# Substitutions in a minibinder against a Dclasvirinae minor tail protein

The target is a minor tail protein from Dclasvirinae.

Target sequence: MARIEFNYNDIEIRSNIADLERKVDKAVDDTMSYHALEGTKYMKENAPWTDRTTAARNGLHAIPSQPRPGLHEIVFSHTVHYGIWLEIANSGRYQIIMPTVSHEGQLLMQRLRGLFGKLDRMTS

Starting binder sequence: MKLKKRYKVPIKELWKKKKDDDDDYIFREKKDENGEPVYEVESKDGIVLIFRQLEVYEDDDGNEYYIPRVQLEL

In silico complex, binder last:
Amino acid sequence: MARIEFNYNDIEIRSNIADLERKVDKAVDDTMSYHALEGTKYMKENAPWTDRTTAARNGLHAIPSQPRPGLHEIVFSHTVHYGIWLEIANSGRYQIIMPTVSHEGQLLMQRLRGLFGKLDRMTS
Amino acid sequence: MKLKKRYKVPIKELWKKKKDDDDDYIFREKKDENGEPVYEVESKDGIVLIFRQLEVYEDDDGNEYYIPRVQLEL
């Protein structure tokens, strides 16, 4: 009778690496989602115009996605057709997208540095 | 849809350094794998955020769309 022997340590090591990769991806995804929500809030709270109808302010969104494995993104947008004019006209007097991208990008960098610093200490 | 116009996002000028951390970030203008311009910010720890420019697209009916985004690639 032939016994098939698996290298149990190799299987466990590969499973642990896959679990870590999944946890890191999840933590990054959660971080992106958090900053997308904060970005939406920031844009709506700091948009420099006065709304009569609130359409432009209500149309500001930051939406997270993962277009492919290992690539995470946040898209910051106006959803009203005149949003681009708000952003670039009058020397940027009404711009909100570009300031929000920079604001949330800085906070995102700080949070990611904390996350990966913790992971580095755990795996050392 | 066709690219109508591209506006540069001045990431370095908009990037405000927070007091408590003196880490110097590296700012690079480069092109991605498709030849499209991107702006990278790298920490000394090697974390890279990719900022795309503000691009305006137009469909056949003359409607304008734009897609500014921040990306992280692991």

All structures and binding changes are predicted by computation rather than measured.

## 1. Gln53→Asp

Binder Gln53 lies in a loop and makes no stable contact with the target. Built from the starting design, the Gln53→Asp mutant is predicted to be the stronger binder and becomes the template for further substitutions. Asp53 also lacks a stable partner. Elsewhere, binder Ile11 gains contact with target Ser102, while binder Val70 leaves target Val101. These changes do not clearly explain the gain.

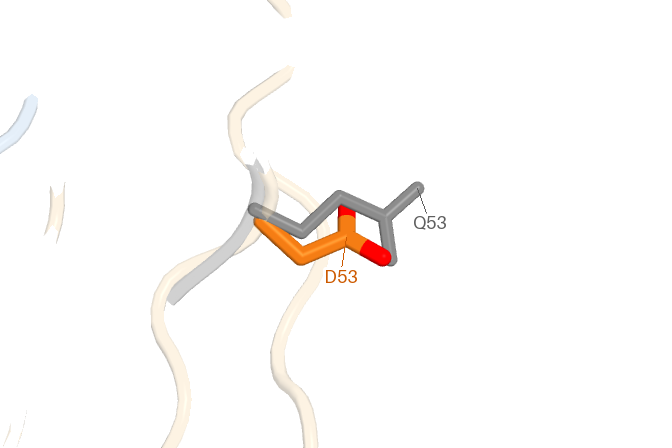
Gln53→Asp, with the old side chain gray and the new one orange; target residues, otherwise blue, are too distant to appear. Dashes in these pictures mark polar contacts in a single prediction; the text goes by what most predictions agree on, which may be fewer bonds.

## 2. Tyr7→Leu and Trp15→Ile

Binder Tyr7, in strand 1, rests against target Ile84 and Ile88. Binder Trp15, in helix 1, covers target Gly105, Gln106 and Met109 and forms backbone hydrogen bonds with Ser102 and Gln106. All told, the double mutant is predicted to bind far more weakly. Leu7 retains only target Ile84, and Ile15 merely grazes the surface. Lost aromatic packing is a likely cause, although the two effects are not separated.

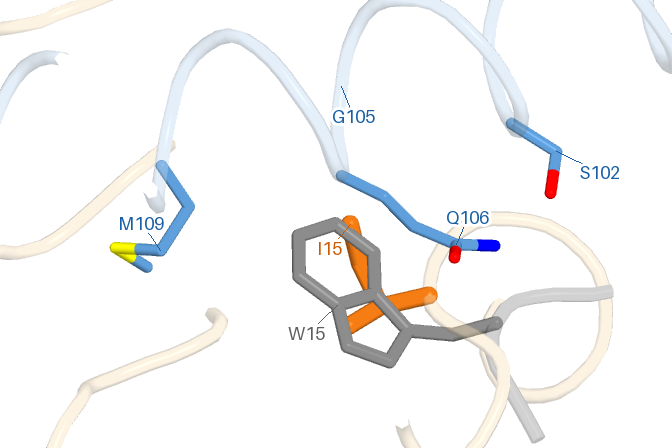
Trp15→Ile beside target Ser102, Gly105, Gln106 and Met109.

## 3. Leu49→Trp

Binder Leu49, in strand 4, sits against target Gly105, Leu108 and Met109. On evaluation, the Trp mutant is expected to bind much more weakly than the template. It cannot be placed reliably on the target, perhaps because an indole ring overfills a space suited to leucine.

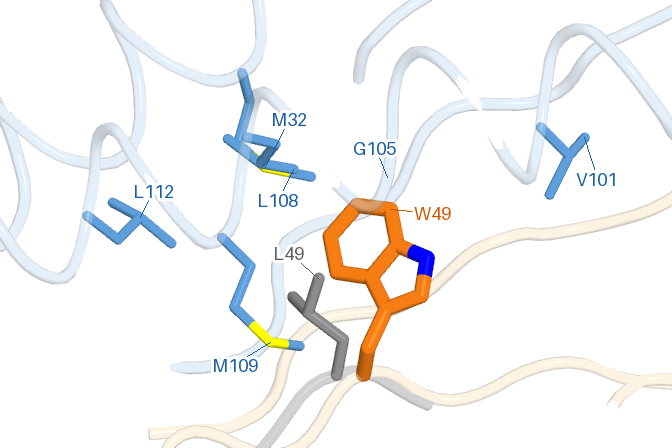
Leu49→Trp among target residues including Gly105, Leu108 and Met109.

## 4. Tyr7→Val

Binder Tyr7 contacts target Ile84 and Ile88. If Tyr7→Val is made, the binder is predicted to bind about equally well, and the template is retained. Val7 only brushes these residues and target Met98, and binder Phe51 loses target Gly105. The ring appears dispensable, which points to Trp15→Ile as the costlier substitution in mutant 2.

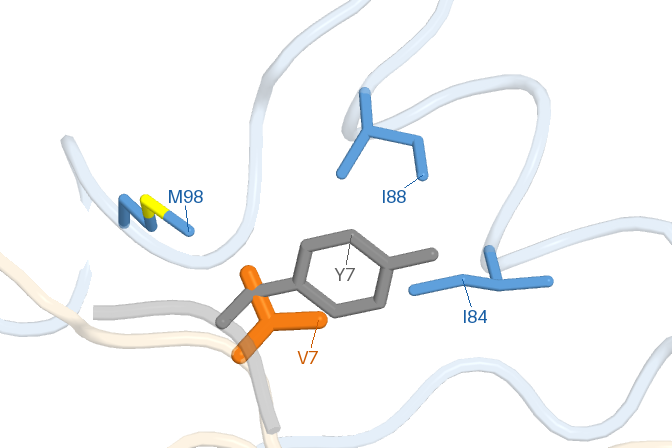
Tyr7→Val near target Ile84, Ile88 and Met98.

## 5. Trp15→Val and Gln71→Arg

Binder Trp15 lies across the target helix at Gly105. Binder Gln71, in strand 6, touches target Leu71 and hydrogen-bonds to target Glu73. With Val and Arg swapped in, the design ends up a far weaker predicted binder, and its binding mode is uncertain. Removing the indole is a plausible cause, but Arg71 may contribute.

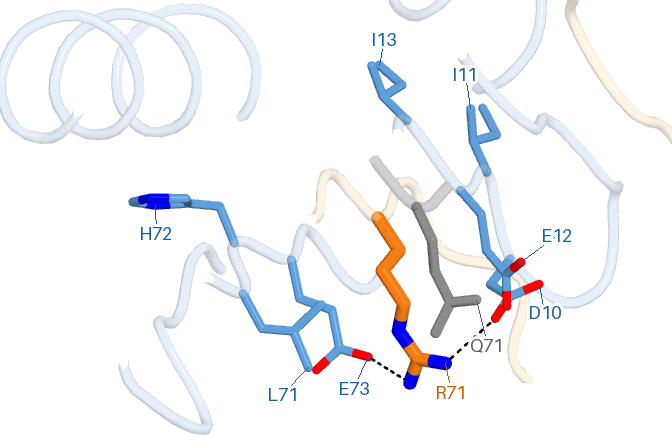
Gln71→Arg with target Leu71, His72, Glu73 and the Asp10–Ile13 segment.

## 6. Ile47→Phe

Binder Ile47, in strand 4, nestles among target Met109, Leu112, Arg113 and Phe116. For predicted binding, Ile47→Phe is detrimental. Phe47 keeps only the last two partners, and binder Tyr25 and Ser43 both lose contact with target Arg113. The rigid ring probably fits less well than the branched chain and disturbs its neighbors.

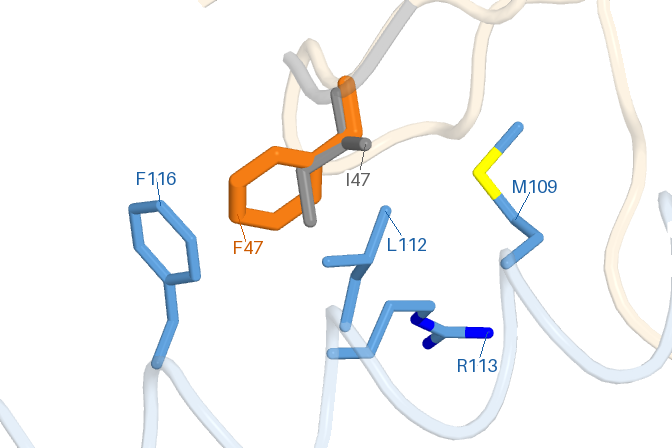
Ile47→Phe with target Met109, Leu112, Arg113 and Phe116.

## 7. Leu14→Phe and Phe51→Trp

Binder Leu14, in helix 1, contacts target Met98 and Ser102, while binder Phe51, in strand 4, contacts target Val101 and Gly105. Relative to the template, the double mutant is modelled as the weaker binder. Phe14 lies against target Gln95 and Met98, but Trp51 finds no lasting contact. Either enlargement could spoil the fit along this target helix.

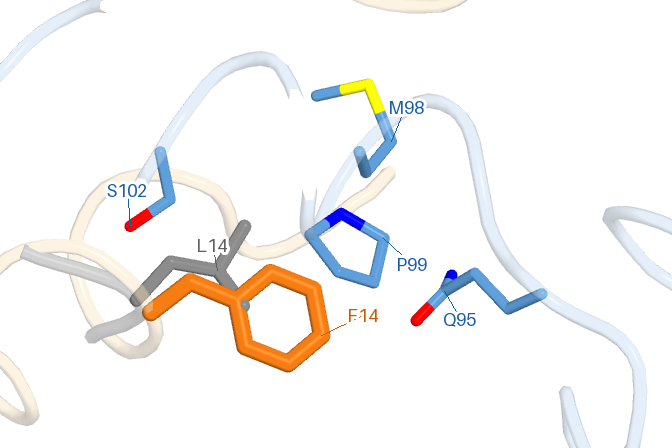
Leu14→Phe beside target Gln95, Met98, Pro99 and Ser102.

## 8. Lys18→Tyr

Binder Lys18, in a loop, hydrogen-bonds to target His103 and leans on target Gln106. Overall, the Tyr mutant is computed to bind more weakly. Tyr18 reaches target Pro99 and forms a backbone hydrogen bond with Gln106. The binder shifts, and its Ile67 and Pro68 lose target Val75 and Phe76, respectively. The new ring contact seems to come at the expense of strand pairing.

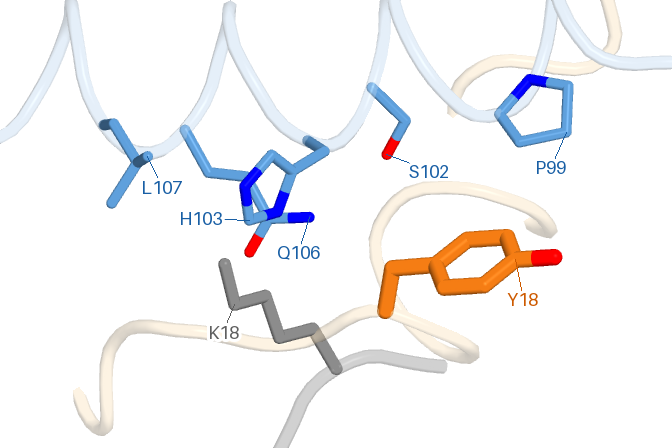
Lys18→Tyr near target residues including Pro99, His103 and Gln106.

## 9. Leu72→Val

Binder Leu72, in strand 6, touches target Val28 and Leu112 and pairs with the backbone of target His72. The Val mutant is predicted to bind about as strongly as the template and is not carried forward. Val72 preserves the pairing and the Leu112 contact while trading target Val28 for Met32, suggesting an adaptable hydrophobic site.

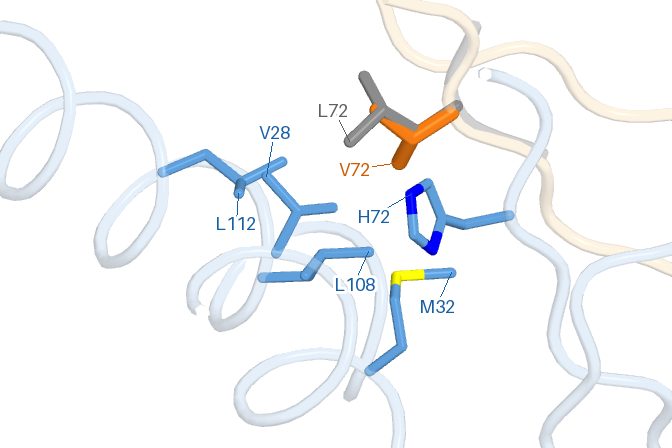
Leu72→Val with target Val28, Met32, His72, Leu108 and Leu112.

## 10. Trp15→Gln

Binder Trp15 spans target Gly105, Gln106 and Met109. If it is replaced by Gln, the binder is expected to bind far worse. No dependable bound arrangement emerges. This single substitution isolates the importance of Trp15: glycine has no side chain, so it probably leaves a hollow in the target helix that a broad indole covers well.

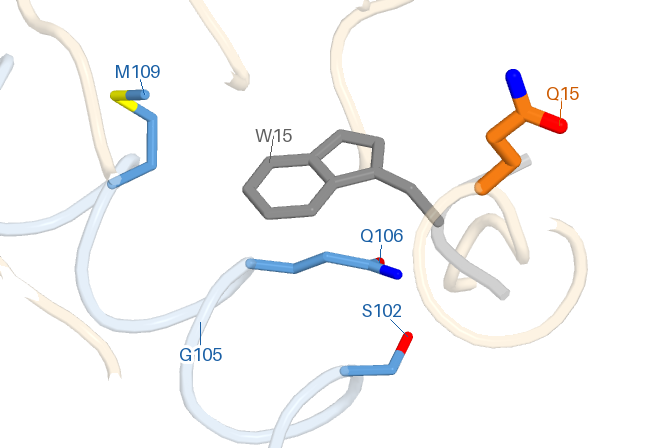
Trp15→Gln facing target Ser102, Gly105, Gln106 and Met109.

## 11. Lys18→Asn and Leu72→Phe

Binder Lys18 meets target His103 and Gln106, and binder Leu72 meets target Val28 and Leu112. Swapping in Asn and Phe yields a stronger predicted binder, which becomes the template. Phe72 keeps the earlier contacts and adds target Phe116. Asn18 stays against target Gln106, while binder Asp20 takes over the hydrogen bond to His103 and also engages Gln106. Fuller hydrophobic packing, a better seated loop, or both may be responsible.

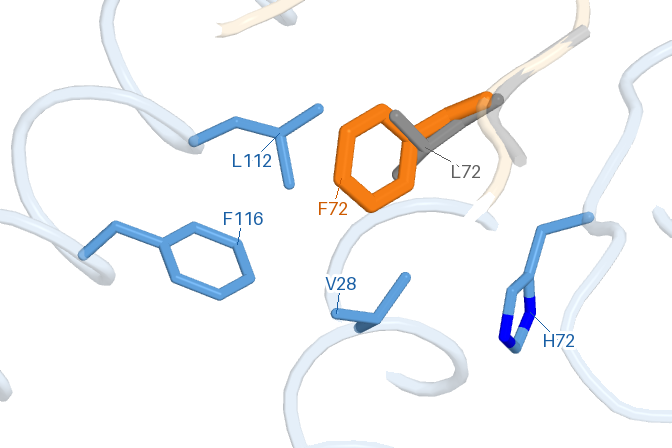
Leu72→Phe among target Val28, His72, Leu112 and Phe116.

## 12. Asp23→Gln and Ile47→Phe

Binder Asp23, in a loop, forms a salt bridge with target Arg113, which binder Ile47 also touches. Together, the substitutions are strongly detrimental to computed binding, and the geometry of the complex is unresolved. Ile47→Phe alone is unfavorable in mutant 6, and removing the neighboring charge pair may compound the damage.

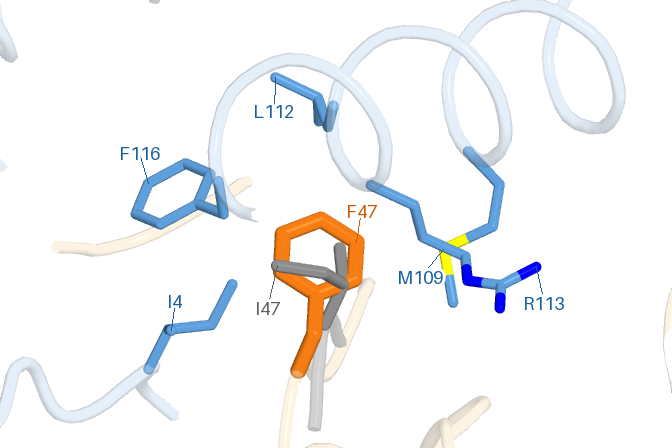
Ile47→Phe near target residues including Met109, Leu112, Arg113 and Phe116.

## 13. Val70→Glu and Phe72→Leu

In strand 6, binder Val70 pairs with the backbone of target Ile74 and touches target Phe76. Binder Phe72 contacts target Val28, Leu112 and Phe116. Compared with the template, this mutant is predicted to be by far the weaker binder, with no trustworthy placement. Because earlier templates accommodate Leu72, a carboxylate in the hydrophobic surroundings of position 70 is the likelier main cause.

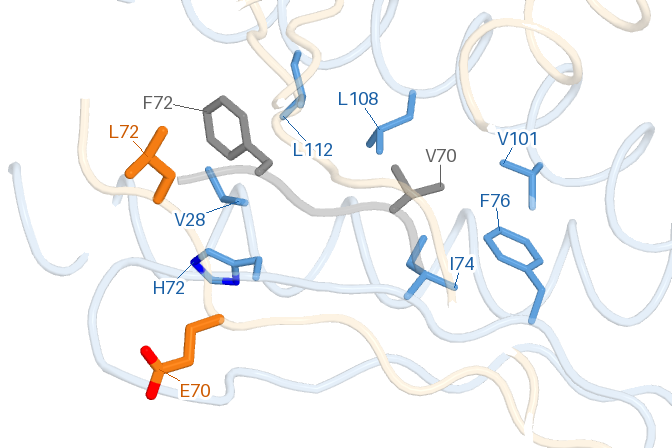
Val70→Glu and Phe72→Leu overlaid on the template's pose, with target residues including Val28, Ile74, Phe76 and Leu112.

## 14. Trp15→Phe and Glu73→Gln

Binder Trp15 covers target Gly105, Gln106 and Met109. Binder Glu73, in strand 6, forms a salt bridge with target Arg68 and touches target Leu71. On balance, the mutant is predicted to bind more weakly. Phe15 retains only target Gln106, and Gln73 loses the salt bridge. A smaller ring may replace the indole only in part, though the lost charge could also matter.

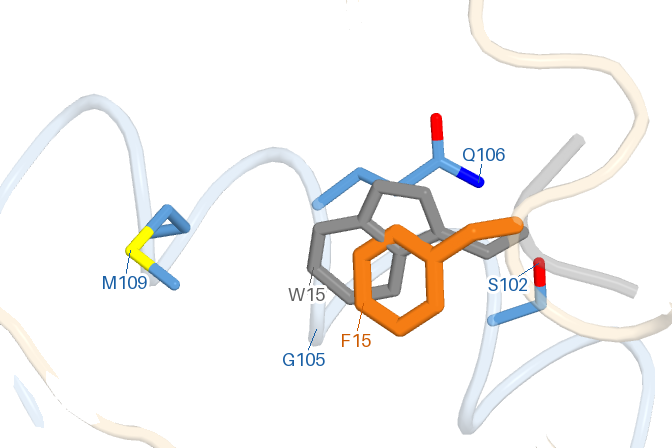
Trp15→Phe beside target Ser102, Gly105, Gln106 and Met109.

## 15. Asp20→Asn and Pro68→Ser

Binder Asp20, in a loop, hydrogen-bonds with target His103, Gln106 and Gln110 and touches Leu107. Binder Pro68, in strand 6, contacts target Phe76 and Ile97. When modelled, the double mutant binds more strongly than the template and replaces it. Asn20 keeps the same partners. Ser68 gives up proline's packing but remains paired with target Phe76, while binder Tyr66 gains a backbone hydrogen bond to target His78 and binder Leu54 reaches target Ile97. Removing proline may let the strand pair further, although neither substitution is tested alone.

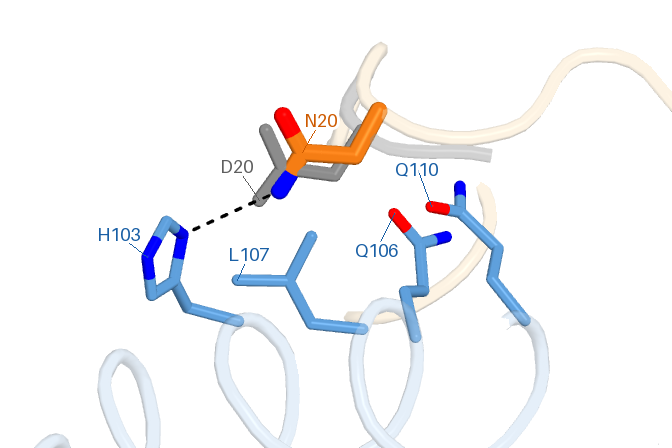
Asp20→Asn with target His103, Gln106, Leu107 and Gln110.

## 16. Leu14→Val and Val41→Leu

Binder Leu14 rests on target Met98, whereas binder Val41, in strand 3, only skims target Met109. With both substitutions, the binder is expected to bind far worse. Val14 lies against target Ser102 instead of Met98, and Leu41 remains peripheral. Binder Ile11, Asn18 and Asn20 also lose contacts. The shorter, β-branched valine may unsettle helix 1 and the following loop, but an effect of Leu41 cannot be excluded.

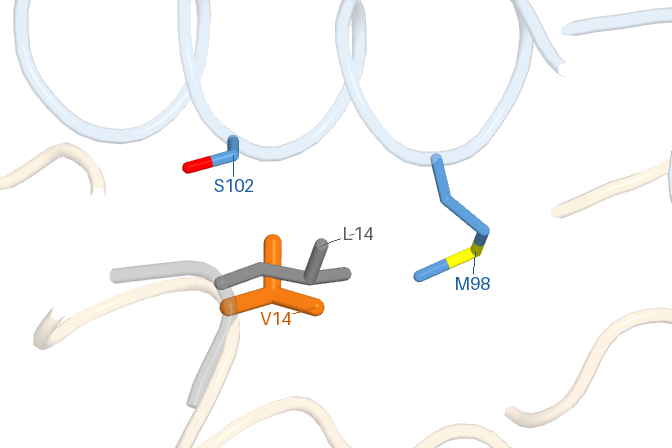
Leu14→Val beside target Met98 and Ser102.

## Final design and target preferences

The best design is mutant 15, which carries Lys18→Asn, Asp20→Asn, Gln53→Asp, Pro68→Ser and Leu72→Phe. It is predicted to bind far more strongly than the starting design, with a confidently modelled interface.

Final binder sequence: MKLKKRYKVPIKELWKKNKNDDDDYIFREKKDENGEPVYEVESKDGIVLIFRDLEVYEDDDGNEYYISRVQFEL

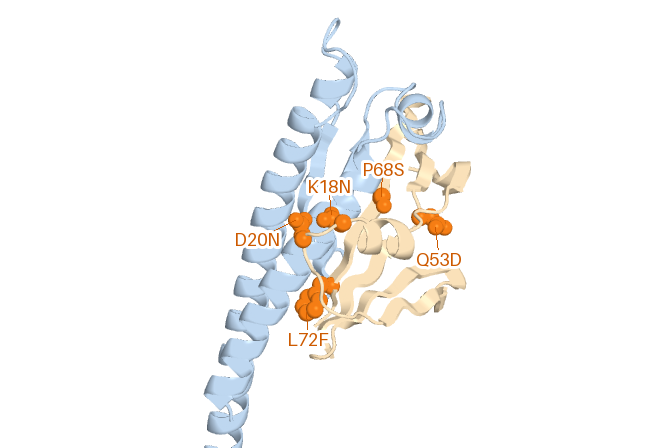
The final complex, with the target pale blue, the binder pale orange and the substituted side chains as orange spheres.

The predictions favor a binder that pairs a strand with the target's Gly70–His78 segment while covering its Met98–Phe116 helix. Against that helix, they favor tryptophan at binder position 15 and medium-sized aliphatic side chains at 47 and 49, with less direct support for Leu14 and Phe51. Along the binder's pairing strand, they favor hydrophobic residues at 70 and 72. Phe72 and Ser68 each appear in a gain alongside a loop asparagine, at 18 and 20 respectively. Acidic binder residues facing target Arg113 and Arg68 seem worth retaining, whereas binder position 7 tolerates valine.

The predictions disfavor shrinking binder Trp15 and placing bulky aromatics at 18, 47 or 49. On the evidence of double mutants, they also argue against a negative charge at 70 and valine at 14.